Researcher: The target is a NIPSNAP family protein from Actinomycetospora: MITCVVRYTIDPTKIDAFERFANAWMELVDRHGGTHHGYYLPGEGASDEALALFSFPGLAEYEIYRRRFGEDPEFLAADRIRDESGCVLRHERTFMRPLLPPHGP

The starting binder is a nanobody of 121 residues: QVQLVESGGGSVQAGGSLRLSCAASGYTISGYFMAWFRQAPGKGDERVAVIFSSFGYTNYADSVKGRFTISQDNAKNTVYLQMNSLKPEDTALYYCASDPSYSSYYGYDNWGQGTQVTVSS

Backbone model:
């Protein structure tokens, strides 16, 4: 299993648009073979940083998901939220191996 | 200042082999998806191979599986495409691309100029 870590630089004045983009994207990841672990928005510290975490069984499954970006109407709709508002200034994607906490007792 | 430069194209008879190189400068390619695309006359772009070397991942288009091999030399910051058993249908402009982790939303941001491969019968 692999985890995609996306670091965003956002326009803080457009946080409402970023939240709408993030909510749409969380559903898209889940419907296209991934597991979304959430978006993490500015709290204390830098006002323009956000983080998203989601996982796939492997990079082959990630690539199937990624091929949808330019073709699928729901991905295109989410793109319009981001692009028309300008809420994302930059993003960085990193792939990491998850080390998750054990279940409860 | 980020550049991808392809080399190794040329003319070859069917059944022959060529090795393409894509040298990167201005960034370290080991953290990115690196891919080879091709464009034949009158056809759209086709991704023929992709590599993510830090996870040992490769993938190929069905049209080239078993004939083409993508590889990467991180010390030389270079990705390769070994093309064997070439067919006239492989005639195309071949170019490499990188999928950087932070400058584009949804695709390959850095593209090379391409190197021509011509396969004669």
């Amino acid at each position: 299993m692999i985890t995609c870590v996306v670091r965003y630089t956002i326009d803080p004045t457009k946080i409402d648009a970023f939240e709408r983009f993030a909510n749409a994207w969380m559903e898209l990841v889940d419907r296209h073979g991934g597991t979304h672990h959430g978006y993490y928005l500015p709290g204390e510290g830098a006002s323009d940083e956000a983080l998203a975490l989601f996982s796939f069984p492997g990079l082959a499954e990630y690539e199937i998901y990624r091929r949808r970006f330019g073709e699928d109407p729901e991905f295109l709709a989410a793109d319009r939220i981001r692009d028309e508002s300008g809420c994302v200034l930059r993003h960085e994607r990193t792939f990491m191996r998850p080390l998750l906490p054990p279940h409860g007792p | 200042q980020v550049q991808l430069v392809e080399s190794g194209g040329g003319s070859v008879q069917a059944g022959g082999s060529l090795r393409l190189s894509c040298a990167a400068s201005g960034y370290t390619i080991s953290g990115y998806f690196m891919a080879w695309f091709r464009q034949a006359p009158g056809k759209g772009d086709e991704r023929v191979a992709v590599i993510f070397s830090s996870f040992g991942y490769t993938n190929y288009a069905d049209s080239v599986k078993g004939r083409f091999t993508i590889s990467q030399d991180n010390a030389k910051n270079t990705v390769y495409l070994q093309m064997n058993s070439l067919k006239p249908e492989d005639t195309a402009l071949y170019y490499c691309a990188s999928d950087p982790s932070y400058s584009s939303y949804y695709g390959y941001d850095n593209w090379g100029q391409g190197t021509q491969v011509t396969v004669s019968s």

Where do they meet?

Modeller: Numbering runs sequentially along each chain, without an antibody scheme. The binder's Phe33 in CDR1 and Phe52, Phe55 and Tyr57 in CDR2 cover a largely hydrophobic patch around target Leu59 and Phe95. In CDR3, Asp99 forms salt bridges with target Arg66 and Arg93, while Tyr106 reaches target Trp25, Phe69, Asp79 and Arg82. Every structure and binding outcome here is predicted, not measured.

Each step starts from the reference, the best design so far, and its swaps carry forward only if they improve on it.

Researcher: Can the Val50Tyr variant out-bind the starting design?

Modeller: No, it is predicted to fall short. Val50 in CDR2 only grazes target Glu63, and with tyrosine there is no reliable model of the complex. The ring may need more room than this position offers.

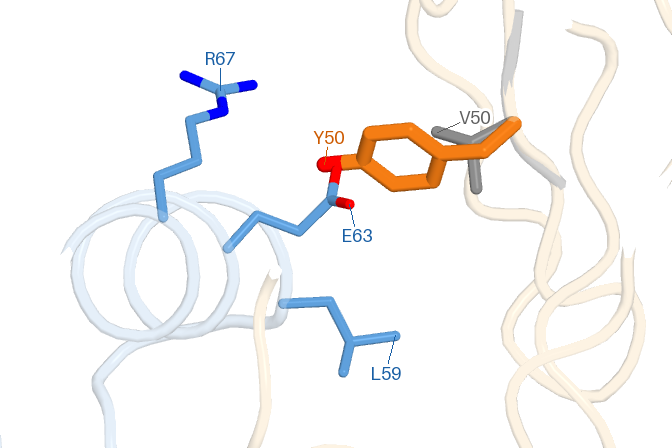
Val50Tyr laid onto the earlier pose, with the old side chain gray, the new one orange, and target Leu59, Glu63 and Arg67 blue. Throughout, dashed lines are the polar contacts of just the one model drawn; the discussion ignores those that don't recur across predictions.

Researcher: True or false: with Phe52Trp, the binder no longer binds as well as the reference.

Modeller: True, it is predicted to bind less well. Phe52 rests against target Leu59 and Phe95, whereas the variant cannot be placed confidently. Tryptophan is also aromatic, so its extra bulk is the likely problem.

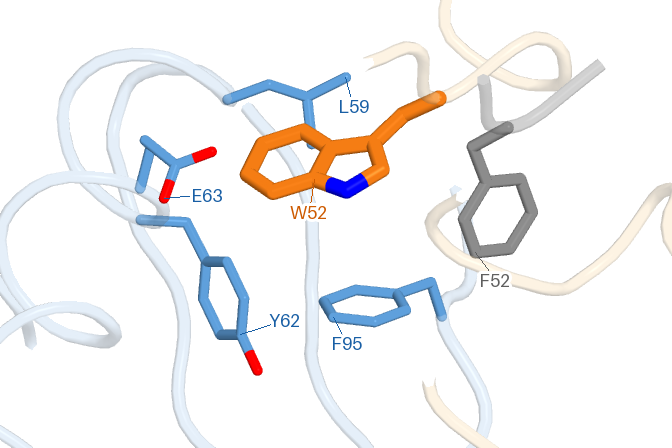
Phe52Trp beside target Leu59, Tyr62, Glu63 and Phe95.

Researcher: Does Asp99Ser/Tyr105Lys weaken or strengthen the grip?

Modeller: It weakens the predicted grip, leaving no dependable pose. Serine cannot reproduce Asp99's salt bridges to target Arg66 and Arg93, and lysine puts a positive charge where Tyr105 lies against target Arg82 and His91. Either CDR3 swap could be responsible.

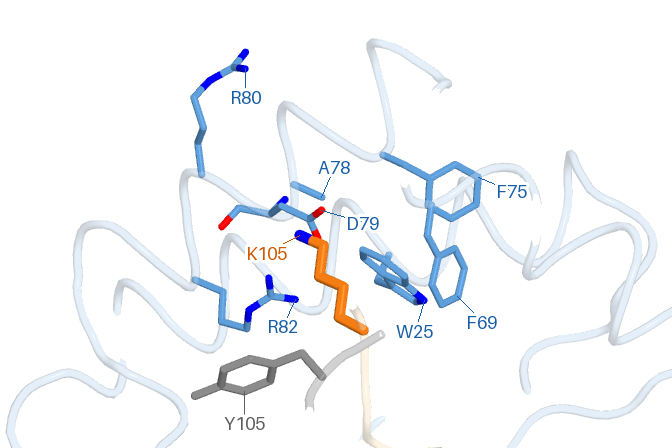
Tyr105Lys laid onto the earlier pose, near target Phe69, Asp79 and Arg82.

Researcher: With Ser101Gly, does the binder become less sticky?

Modeller: No, it is predicted to be stickier and becomes the reference. This CDR3 position keeps its backbone hydrogen bond to target Arg93. The serine's packing against that arginine goes, and binder Phe33 now meets it, while binder Tyr105 loses a backbone hydrogen bond to target His91. Removing the side chain may let the interface settle around the arginine.

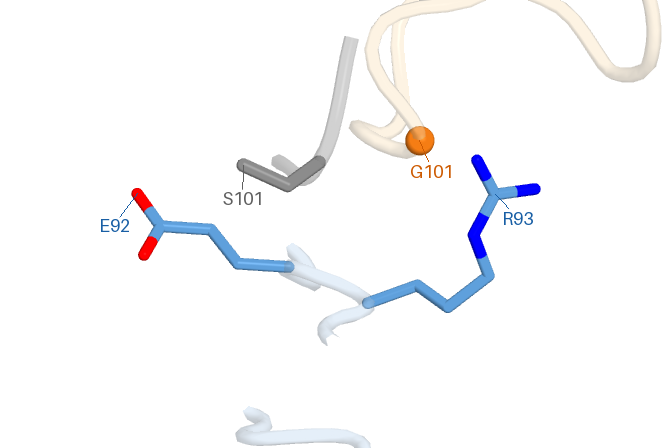
Ser101Gly beside target Glu92 and Arg93.

Researcher: Does Phe52Pro/Gly101Arg gain or lose affinity?

Modeller: It loses a great deal of predicted affinity, and no convincing complex emerges. Proline removes the ring covering target Leu59 and Phe95, while arginine brings bulk and like charge to the backbone pairing with target Arg93. Their effects cannot be separated.

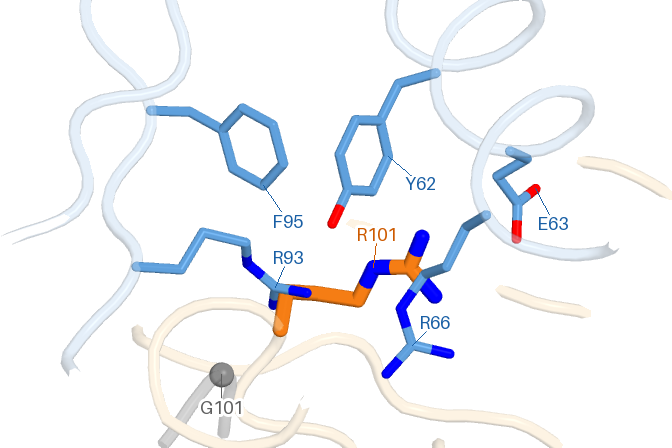
Gly101Arg laid onto the earlier pose, near target Tyr62, Arg66 and Arg93.

Researcher: Does Tyr102Arg make the binder less effective?

Modeller: No, it is predicted to be about equally effective, so the reference stands. This CDR3 tyrosine skims target His91 and Glu92, and arginine skims target Arg66 and His91. Binder Tyr106 gains packing with target Arg66 and Arg67, but binder Phe33 loses target Leu59 and Arg93, and binder Asp99 loses its bridge to the latter. These changes may cancel out.

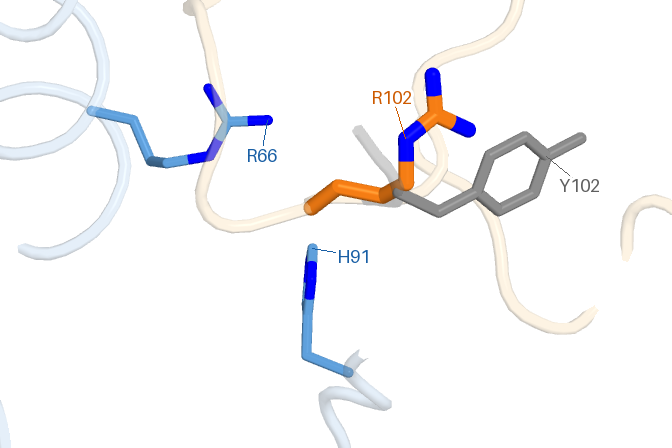
Tyr102Arg near target Arg66 and His91, with the old binder laid onto the new pose.

Researcher: Can Tyr105Gly out-bind the reference?

Modeller: No, its modelled binding falls short. Tyr105 has no consistent partner in the reference, and glycine only brushes target Arg66 and Phe69, while binder Phe55 gains contact with target Met96. The contacts do not explain the loss; glycine may make the loop too flexible.

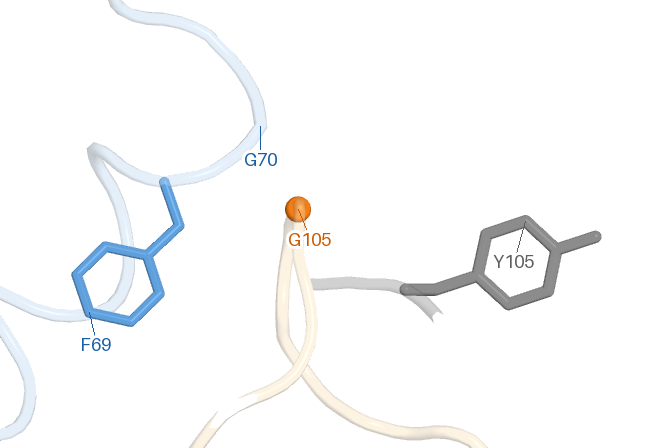
Tyr105Gly near target Phe69 and Gly70, with the old binder laid onto the new pose.

Researcher: True or false: Gly101Asp/Ser103Leu binds less well than the reference.

Modeller: True, far less well in the prediction, with no trustworthy pose. Gly101 pairs with the backbone of target Arg93, and Ser103 lightly touches target His91. A larger side chain at either position might disturb this stretch of CDR3.

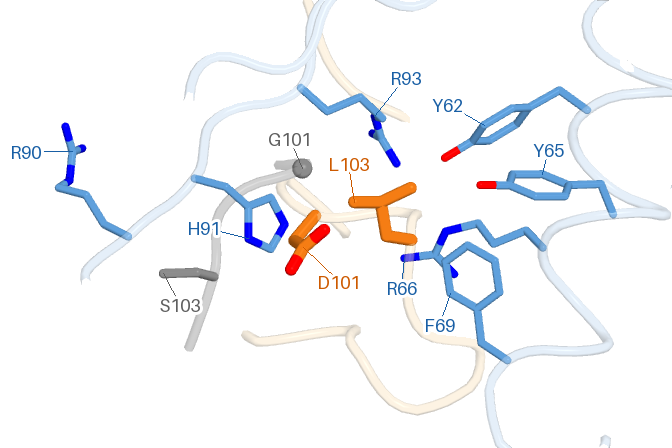
Gly101Asp/Ser103Leu laid onto the earlier pose, near target Arg66, His91 and Arg93.

Researcher: Does Pro100Ser weaken or strengthen the grip?

Modeller: It weakens the computed grip. Both residues make only marginal contact with target Arg93, and binder Phe55 picks up target Arg97, so the contacts offer no clear cause. Proline's rigidity may help shape CDR3.

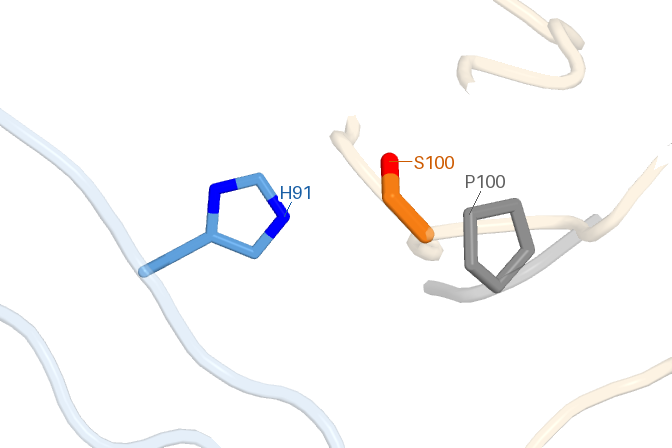
Pro100Ser beside target His91.

Researcher: Does Tyr57Phe make the binder less sticky?

Modeller: Yes, it is predicted to be much less sticky. Tyr57 lies across target Leu59, Ala60 and Glu63 and hydrogen-bonds to that glutamate. Phenylalanine lacks only the hydroxyl, yet the variant has no reliable placement, which suggests that this bond matters greatly.

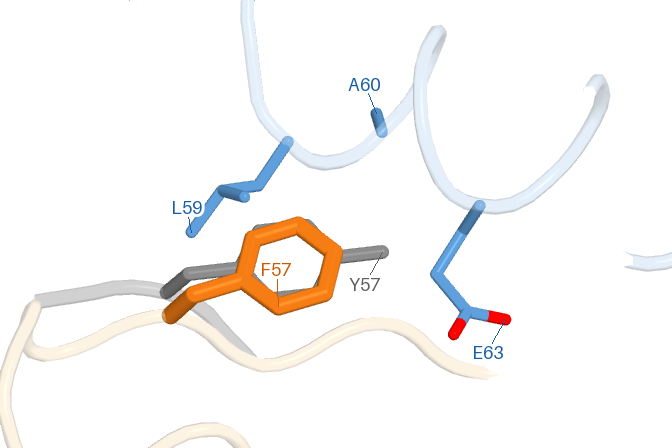
Tyr57Phe beside target Leu59, Ala60 and Glu63.

Researcher: Does Tyr102Arg/Ser104Pro gain or lose affinity?

Modeller: It gains predicted affinity, and both swaps enter the reference. Ser104 has no stable contact, whereas proline sits against target Arg82 and His91. Arg102 stays peripheral, grazing that histidine. Binder Tyr106 again gains target Arg66 and Arg67, and binder Phe33 loses target Leu59. Since Tyr102Arg alone ties, proline probably makes the difference through packing or loop stiffening, though it may depend on the new arginine.

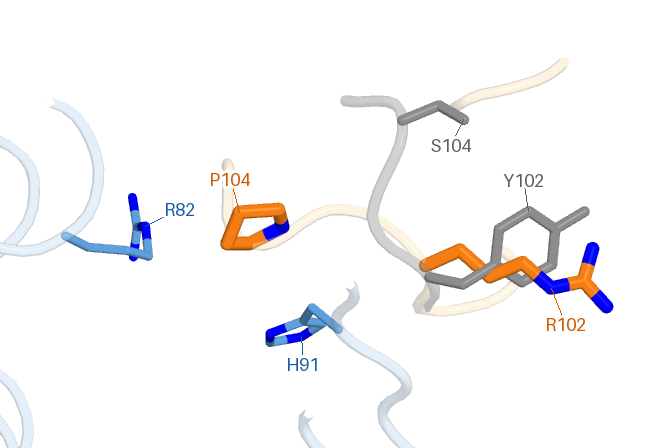
Tyr102Arg/Ser104Pro near target Arg82 and His91, with the old binder laid onto the new pose.

Researcher: Does Tyr57Gly render the binder less effective?

Modeller: Yes, far less effective by prediction, and its position on the target becomes uncertain. Glycine supplies neither the ring that covers target Leu59 and Ala60 nor the hydroxyl that bonds to target Glu63.

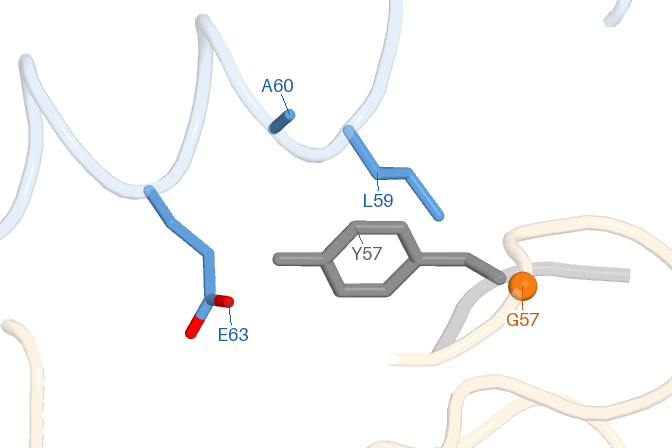
Tyr57Gly laid onto the earlier pose, near target Leu59, Ala60 and Glu63.

Researcher: Can Phe33Tyr out-bind the reference?

Modeller: No, it is expected to fall short. Tyrosine keeps the ring's contacts with target Tyr62, Glu63 and Phe95 but loses the one with Arg93. An added hydroxyl may fit poorly among such close neighbours.

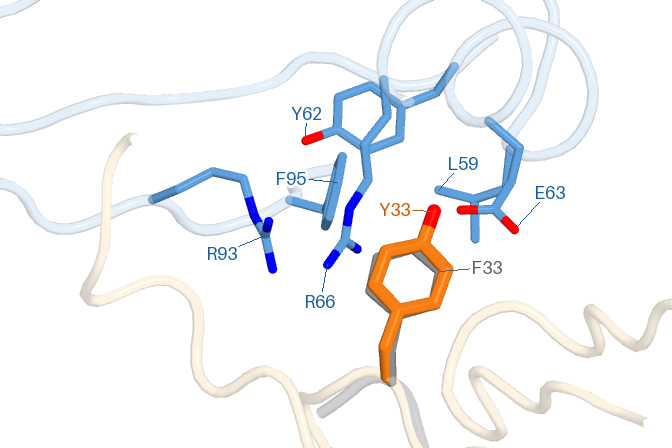
Phe33Tyr among target Tyr62, Glu63, Arg93 and Phe95.

Researcher: True or false: Phe52Leu/Tyr105Trp no longer matches the reference.

Modeller: True, its predicted binding is far weaker. Leucine still touches target Leu59 and Phe95. Tyr105, which now hydrogen-bonds to target Asp83 in the reference, gives way to a tryptophan that merely leans on it, and binder Tyr106 loses target Arg66 and Arg67. The cost could come from the missing CDR2 ring, the altered CDR3 or both.

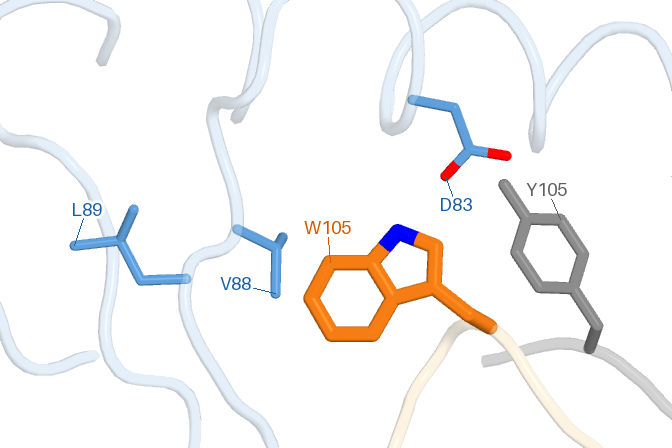
Tyr105Trp near target Asp83, Val88 and Leu89, with the old binder laid onto the new pose.

Researcher: Does Phe33Leu weaken or strengthen the grip?

Modeller: It sharply weakens the modelled grip. Phe33 fits among target Tyr62, Glu63, Arg93 and Phe95, while leucine yields no credible complex. Hydrophobicity alone seems insufficient without the broad, flat ring.

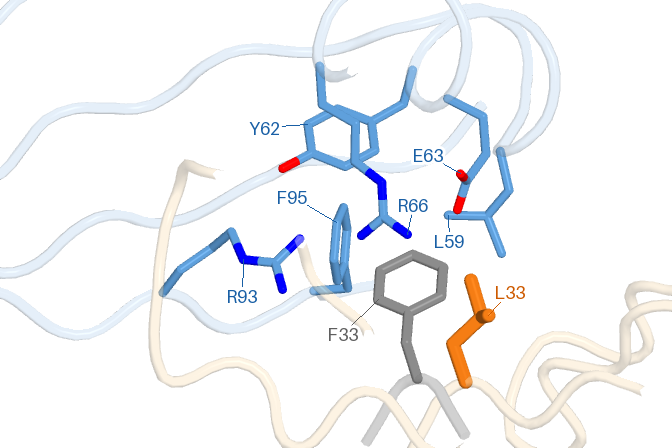
Phe33Leu among target Tyr62, Glu63, Arg93 and Phe95.

Researcher: With Tyr106Asp, does the binder become less sticky?

Modeller: No, it is predicted to be stickier and becomes the reference. The CDR3 tyrosine lies against target Arg66, Arg67 and Phe69. Aspartate keeps contact with Arg66 and Phe69, forms salt bridges to target Arg66 and Arg93, and hydrogen-bonds to target Tyr62. Binder Phe33 also gains target Leu59 and Arg66.

There are costs: binder Gly107 loses its backbone hydrogen bond to target Arg66, and the binder's framework Arg47 now sits near that like charge. Giving the two target arginines another acidic partner probably outweighs both.

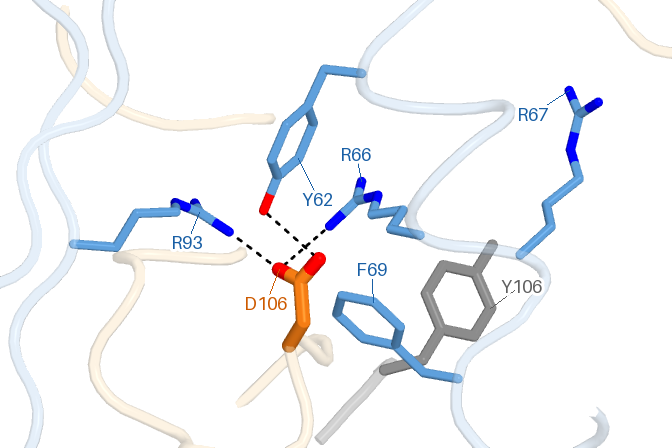
Tyr106Asp among target Tyr62, Arg66, Arg67, Phe69 and Arg93.

Researcher: Does Tyr57Leu gain or lose affinity?

Modeller: It loses heavily in computed affinity and lacks a dependable pose. Leucine could offer a hydrophobic surface to target Leu59 and Ala60 but, like phenylalanine and glycine, it cannot replace tyrosine's hydrogen bond to target Glu63.

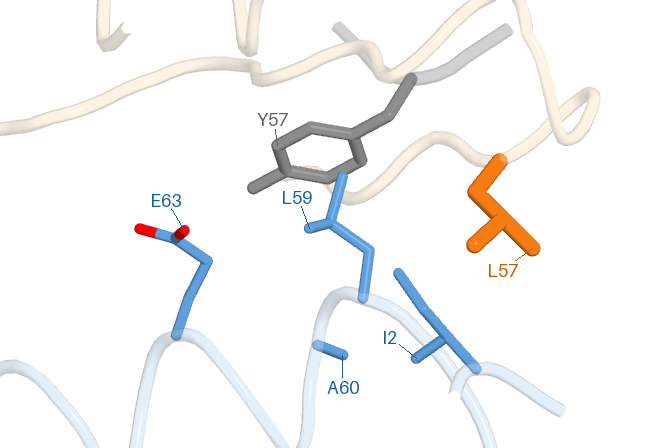
Tyr57Leu beside target Ile2, Leu59, Ala60 and Glu63.

Researcher: Does Arg102Thr/Tyr108Leu make the binder less effective?

Modeller: Yes, it is predicted to be much less effective, with no clear placement. In the reference CDR3, Arg102 only brushes target His91 and Glu92, and Tyr108 grazes target Arg66. Such light contacts do not explain the drop, and neither swap can be singled out.

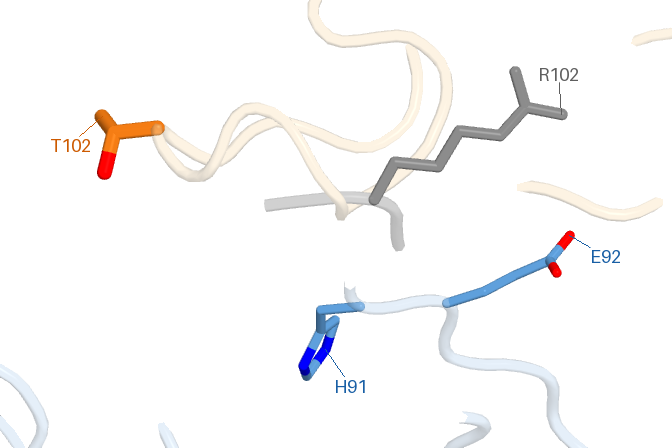
Arg102Thr laid onto the earlier pose, near target His91 and Glu92.

Researcher: With Asp106 now in the binder, can Phe33Leu out-bind the reference?

Modeller: No, it again falls far short in the prediction. Phe33 now touches target Leu59, Tyr62, Glu63, Arg66, Arg93 and Phe95, and leucine still gives no reliable complex. The added salt bridges apparently cannot make up for the ring.

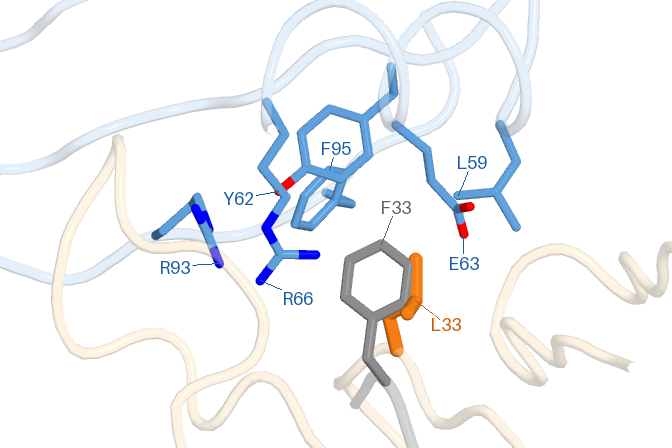
Phe33Leu among target Leu59, Tyr62, Arg66, Arg93 and Phe95.

Researcher: Which design is best overall?

Modeller: The one carrying Ser101Gly/Tyr102Arg/Ser104Pro/Tyr106Asp: QVQLVESGGGSVQAGGSLRLSCAASGYTISGYFMAWFRQAPGKGDERVAVIFSSFGYTNYADSVKGRFTISQDNAKNTVYLQMNSLKPEDTALYYCASDPGRSPYDGYDNWGQGTQVTVSS

It is predicted to bind far better than the starting design, although confidence in its interface is moderate.

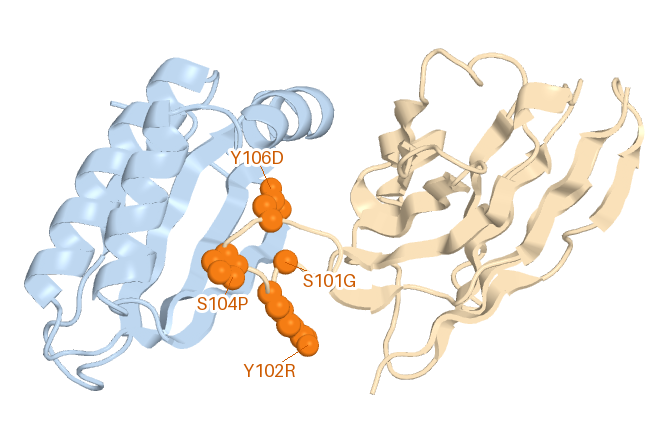
The final complex, with the target pale blue, the binder pale orange and the side chains that differ from the start as orange spheres.

Researcher: What does this target want from a binder?

Modeller: The predictions favor aromatic rings over target Leu59 and Phe95, supplied by binder Phe33, Phe52 and Phe55, though the last is untested. Beside them, binder position 57 favors tyrosine, whose hydroxyl reaches target Glu63.

In CDR3, they favor aspartates at 99 and 106 facing target Arg66 and Arg93, with the clearer evidence at 106. Glycine suits the backbone pairing at 101, proline suits 100 and, alongside Arg102, 104, and tyrosine at 105 offers a hydrogen bond to target Asp83.

They argue against removing the hydroxyl at binder position 57, putting leucine or tyrosine at 33, or adding bulk with tyrosine at 50 or tryptophan at 52. Loop residues with little contact also need care, since Pro100Ser and Tyr105Gly each reduce predicted binding.